The target is an RNA-binding S4 domain-containing protein from an Erysipelotrichia bacterium.

Target sequence: MIVKINTEYIELQQFLKLTDWISSGGEAKIAVKKLKIKIDGAEENRRGRKIYPGSIVEIENKKYEVK

Starting nanobody, numbered sequentially along the chain: QVQLQESGGGVVGPGGSLRLACAFSGRGASSLNMAWFRQTPGEERDFVAAINPSGGFSSYGDFVEGRFTITRDNAKNTVNLQMNFLKPEDTADYYCAAGPLVMRTSNADYWGQGTQVTVSS

Here is the predicted structure of the unmutated complex.
């Protein structure tokens, strides 16, 4: 799946909301600890993690390319 | 309380382009995620694309393959889907949807009436 951003970056909590993994920002703290999340192959559990164009995000078995 | 109205559907040849529009209105509509879905008769609605309230973040279903672009203009209360390199497989009714969650039909709160896109030789 492709995610396009027109800003310098997208934070992981914004990404989770955009991709329907959470319904509100308030859920992000728990979700980043519960979900298996990798950014560019490295595990990530911080809701404020900045994701830049060119990164690959994996959440559980789903893969997203940020552009 | 939120109302959605699609337009811009029509008939085009393979490889052609169409630009769909979704006019939205109602309290809080500019703060909702918006999405496009499509449906062929007898099938479930398939996710096409979604865009966040500011228009800065968008997502696309895999079948889009870079051919479609979703954009949003809150000053004009519109969401657009630019559809390029259309294929016969893109023939469907296209629906605008809105809500806090929009990537699944069961999650979207508001729906438009749909606009037909037909791609034929």
């Amino acid at each position: 799946m492709i995610v396009k951003i027109n800003t310098e970056y997208i934070e992981l909590q914004q990404f989770l909301k955009l991709t329907d993994w959470i319904s509100s920002g308030g859920e992000a703290k728990i979700a980043v600890k519960k979900l298996k999340i990798k950014i560019d192959g490295a595990e990530e559990n911080r809701r404020g993690r900045k994701i830049y164009p060119g990164s690959i995000v994996e959440i559980e078995n789903k893969k997203y390319e940020v552009k | 309380q939120v109302q959605l109205q699609e337009s811009g559907g029509g008939v085009v040849g393979p490889g052609g382009s169409l630009r769909l529009a979704c006019a939205f209105s109602g309290r809080g509509a500019s703060s909702l995620n918006m999405a496009w879905f499509r449906q062929t008769p007898g099938e479930e609605r398939d996710f096409v694309a979604a865009i966040n309230p500011s228009g800065g973040f968008s997502s696309y279903g895999d079948f889009v393959e870079g051919r479609f672009t979703i954009t949003r203009d809150n000053a004009k209360n519109t969401v657009n889907l630019q559809m390029n390199f259309l294929k016969p497989e893109d023939t469907a009714d296209y629906y605008c949807a809105a809500g806090p969650l929009v990537m699944r039909t069961s999650n979207a709160d508001y729906w438009g009436q749909g606009t037909q896109v037909t791609v034929s030789s």

All structures and binding outcomes here are computed predictions, with no measured affinities behind them.

The first design makes the substitution F57Q in the binder's CDR2 and is predicted to bind worse than the starting sequence. An aromatic ring gives way to a polar amide, but neither sequence can be placed reliably on the target, so no particular contact can be blamed.

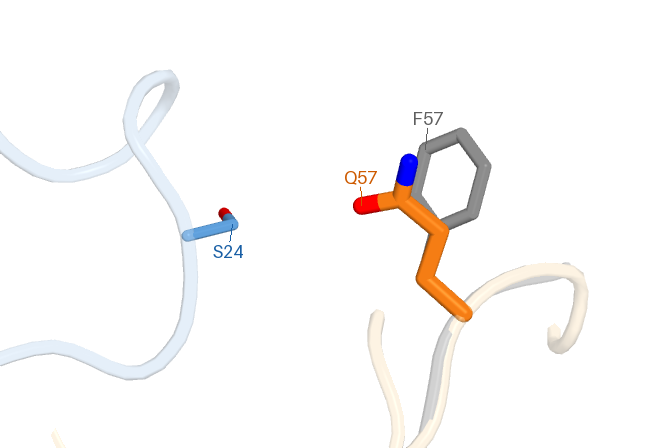
F57Q near target S24, with the old binder laid onto the new pose, the old side chain in gray, the new one in orange and the target residue in blue. Here and below, any dashes link polar atoms that lie close in one sampled model; a bond that most other predictions lack is treated as absent in the text.

At the neighboring CDR2 position, S58Y is predicted to be harmful. Tyrosine keeps a hydroxyl group but needs much more room than serine. With the binding mode uncertain before and after, the cause remains open.

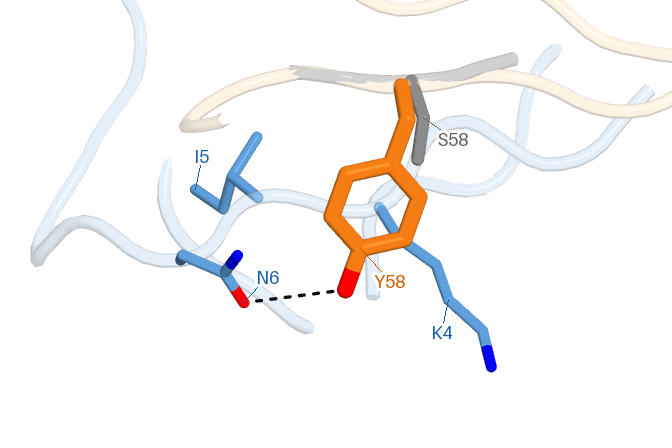
S58Y with target K4, I5 and N6.

R104M, in CDR3, leaves predicted affinity about the same, and the parent sequence is retained. The substitution removes a positive charge, and the methionine only grazes target D20. The arginine has no dependable placement to compare it with.

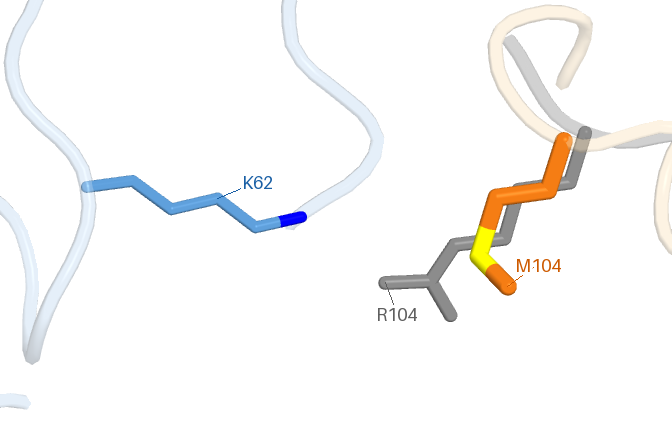
R104M with target K62.

For G55S in CDR2, the predicted effect is negative. Serine allows fewer backbone conformations than glycine, which may matter in a loop, although neither model is firm enough to test that idea.

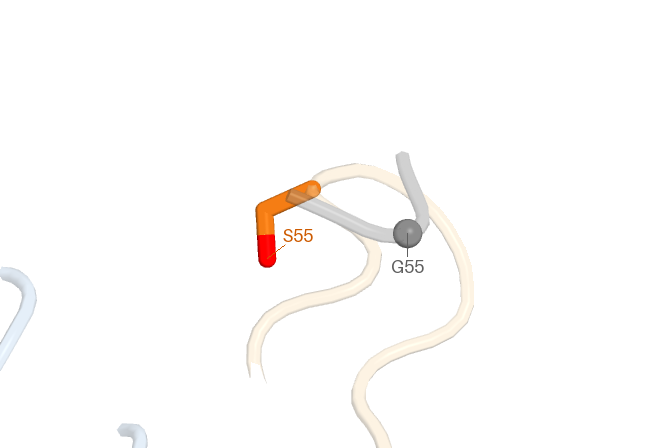
G55S, with no target residue close enough to be drawn.

The CDR3 substitution T105S is predicted to be harmless but brings no gain, so it is not kept. It removes a methyl group while preserving the hydroxyl, and the binder still lacks a well-defined position on the target.

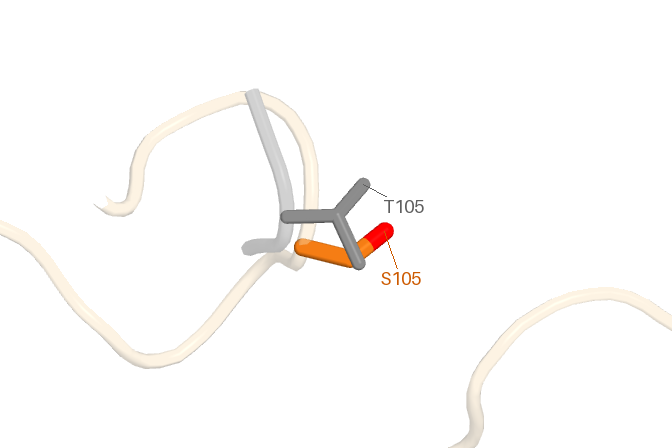
T105S, with no target residue near enough to appear.

The design with M103W, also in CDR3, underperforms in silico. A flexible chain becomes a broad, rigid indole that may be harder to accommodate. Both complexes are too uncertain to show whether that is the reason.

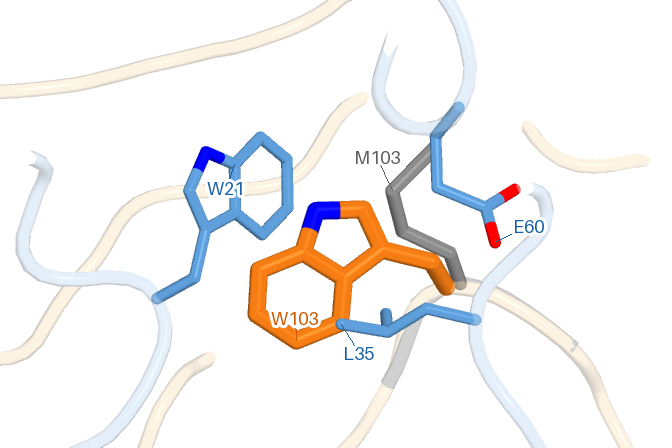
M103W with target W21, L35 and E60, the old binder laid onto the new pose.

Back in CDR2, F57N is predicted to bind worse. Again there are no trustworthy contacts to read. Both amides tried here fall short of phenylalanine, which suggests that its size or nonpolar surface is useful.

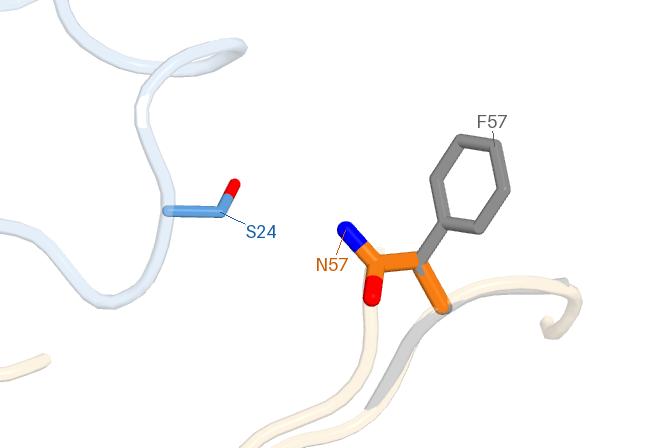
F57N near target S24, the old binder laid onto the new pose.

With S59P in CDR2, predicted affinity is essentially unchanged, and the parent sequence stands. Proline restricts the backbone and removes its amide hydrogen, but the way the binder meets the target stays unresolved.

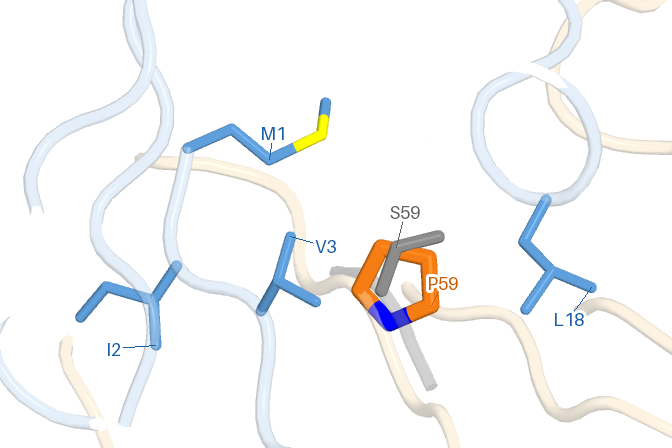
S59P with target M1, I2, V3 and L18.

L101N in CDR3 is predicted to be helpful. Whereas the leucine version has no settled binding mode, the asparagine hydrogen-bonds to target D20 and to the backbone of target I22, and rests against target D20 and S23. A small amide can both donate and accept hydrogen bonds, so it plausibly suits this polar loop better than a hydrocarbon does. This design becomes the parent sequence.

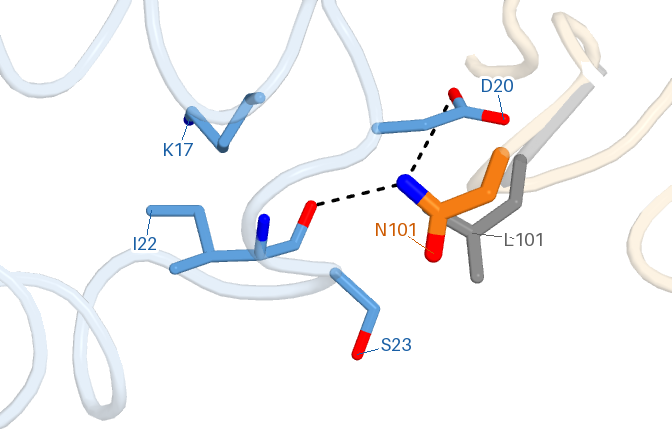
L101N with target K17, D20, I22 and S23.

Adding G56L in CDR2 increases predicted affinity. The glycine already forms a backbone-to-backbone hydrogen bond with target N6, and leucine keeps it while laying a side chain against target T7. Elsewhere, binder Y60 stops packing against target K4, and the backbone of binder R104 loses its hydrogen bond to target D20. The new packing appears to outweigh these losses, and G56L is carried forward.

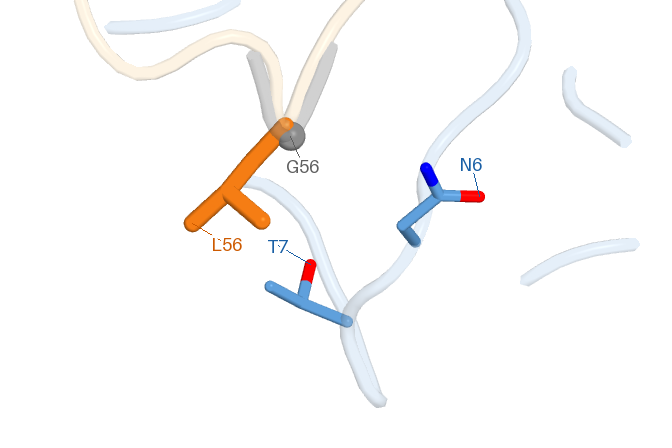
G56L with target N6 and T7.

N101H is predicted to bind far worse than this parent sequence. Histidine hydrogen-bonds to target D20 and S23 and still packs against both, but the bond to the backbone of target I22 disappears. Binder N107 also loses its hydrogen bond to target D20, while binder Y60 gains contact with target I2. The larger ring may be unable to reproduce asparagine's geometry, so polarity alone does not seem sufficient here.

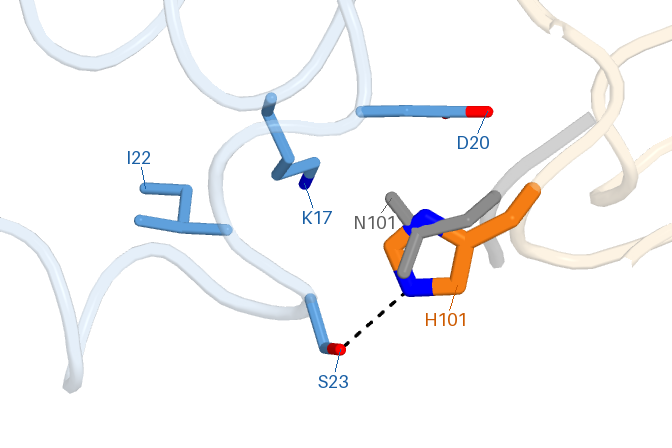
N101H with target K17, D20, I22 and S23.

When S58Y is tried on the current parent sequence, the predicted effect is strongly negative. The serine pairs its backbone with that of target K4, as neighboring strands do in a sheet. With tyrosine, the complex no longer has a reliable arrangement. The bulky ring may obstruct this close approach, which would also fit its earlier result.

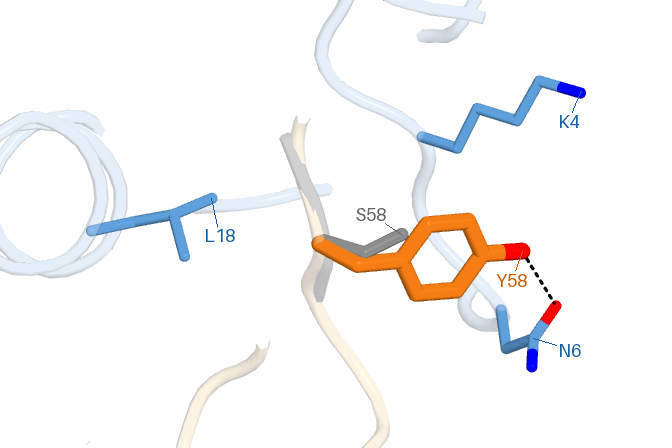
S58Y with target K4, N6 and L18.

Predicted affinity decreases sharply with L56I. Leucine provides the backbone bond to target N6 and the packing on target T7, whereas its isomer leaves the binding mode uncertain. Isoleucine branches directly beside the backbone and may restrict a conformation that both glycine and leucine can adopt.

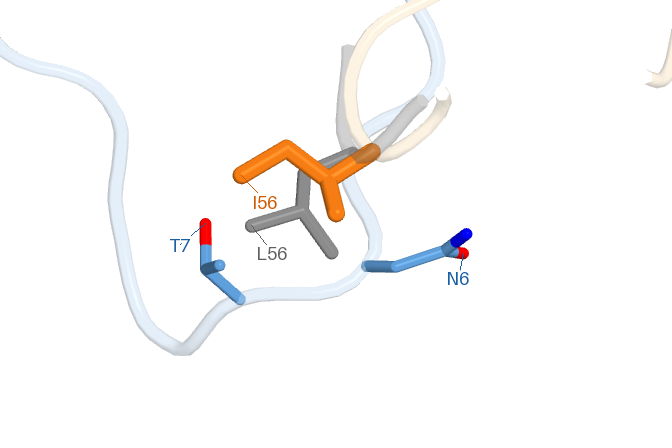
L56I with target N6 and T7.

The S59L design outperforms the parent sequence in silico. Serine only brushes target I2 and V3, but leucine reaches target M1, L18, T19 and Y64. This largely nonpolar patch draws on both strand and helix, and covering it probably repays the loss of the hydrogen bond between binder N107 and target D20. S59L joins the parent sequence.

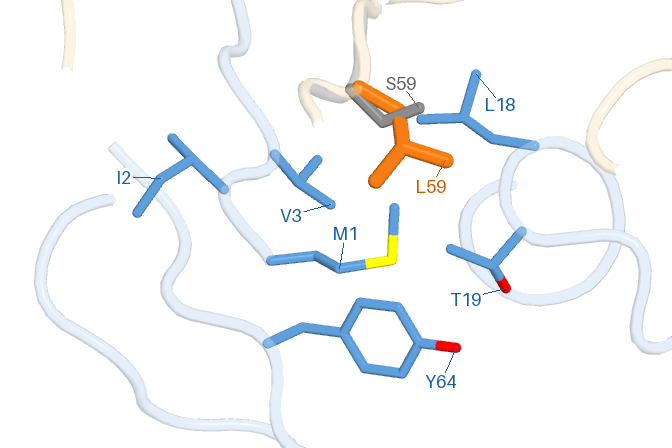
S59L with target M1, I2, V3, L18, T19 and Y64.

M103Q is predicted to bind better and is also kept. Like methionine, glutamine packs against target M1 and D20 and hydrogen-bonds to that aspartate through its backbone, although contact with target T19 is lost. In CDR2, binder S58 gains a hydrogen bond to the backbone of target K4. A slender, polar side chain may be more comfortable beside the aspartate than methionine or tryptophan, but the local contacts do not clearly explain the gain.

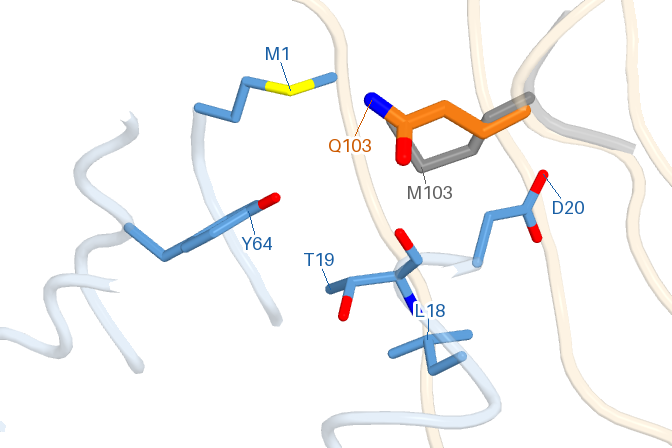
M103Q with target M1, L18, T19, D20 and Y64.

F57V is predicted to be very harmful. In the parent sequence, phenylalanine spans target I5, T7, I10, Q14 and L18, while valine reaches only I5, I10 and L18. Binder S58 loses its newly gained bond to target K4, and binder N101 stops packing on target S23. New contacts form between binder L56 and target N6, binder N101 and the target K17 backbone, and the binder R104 backbone and target D20. These evidently do not compensate, and valine seems too small for the site.

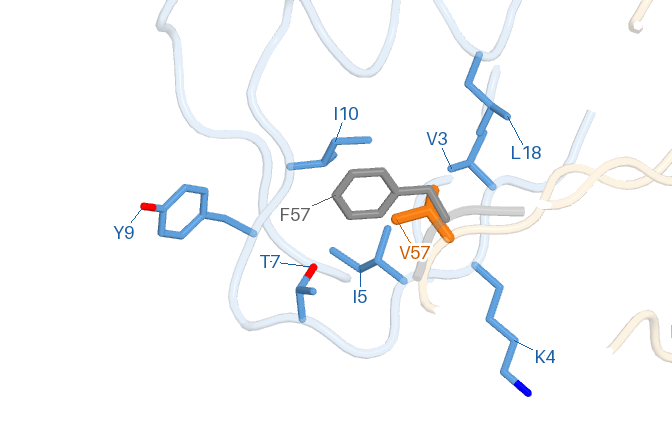
F57V with target V3, K4, I5, T7, Y9, I10 and L18.

The F57M design underperforms in silico. Methionine retains packing on target I5 and I10 but gives up T7, Q14 and L18, and a backbone hydrogen bond from binder R104 to target D20 does not make up the difference. Glutamine, asparagine, valine and methionine all trail phenylalanine, suggesting that a broad, flat ring fills this surface in a way they cannot.

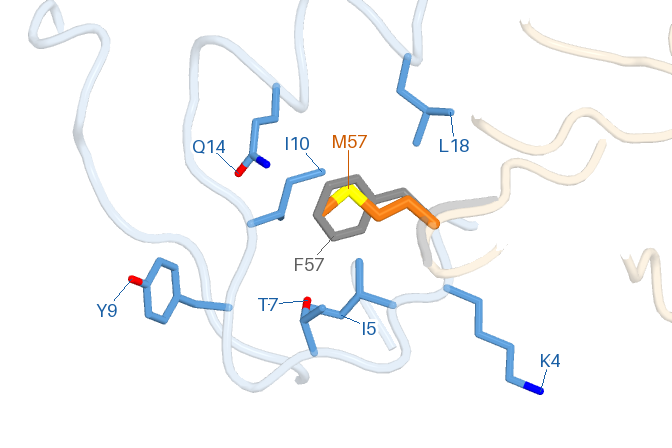
F57M with target K4, I5, T7, Y9, I10, Q14 and L18.

The best design overall is G56L+S59L+L101N+M103Q. It is predicted to bind far better than the starting nanobody, and its interface is modelled with confidence.

Final sequence: QVQLQESGGGVVGPGGSLRLACAFSGRGASSLNMAWFRQTPGEERDFVAAINPSGLFSLYGDFVEGRFTITRDNAKNTVNLQMNFLKPEDTADYYCAAGPNVQRTSNADYWGQGTQVTVSS

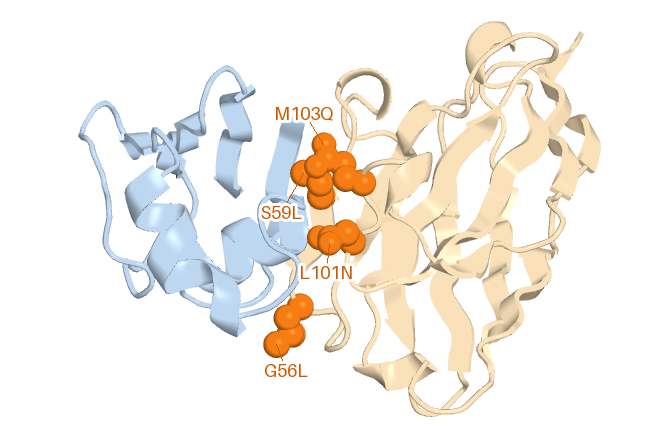
The whole final complex, with the target in pale blue, the binder in pale orange and the side chains that differ from the start as orange spheres.

For this target, the predictions favor a binder that runs alongside its N-terminal strand and the start of the following loop. Binder Y60, S58 and L56 pair their backbones with target I2, K4 and N6, respectively, while framework residues F47 and D62 hold target M1 by packing and by a hydrogen bond to its backbone. Nonpolar side chains support this pairing: leucine at binder position 56 against target T7, phenylalanine at 57 across the surface around target I5, I10 and L18, and leucine at 59 on target M1, L18, T19 and Y64. Position 58 does best with the small serine.

At the target loop carrying D20, the predictions favor polar groups from CDR3. Binder N101 hydrogen-bonds to target D20, S23 and the I22 backbone, and the backbones of binder V102 and Q103 also engage target D20. Glutamine is the preferred side chain among those tried at 103. The models argue against bulky rings at binder positions 58, 101 and 103, isoleucine at 56, and smaller or more polar replacements for F57. On less certain structural evidence, they also favor leaving binder G55 as glycine.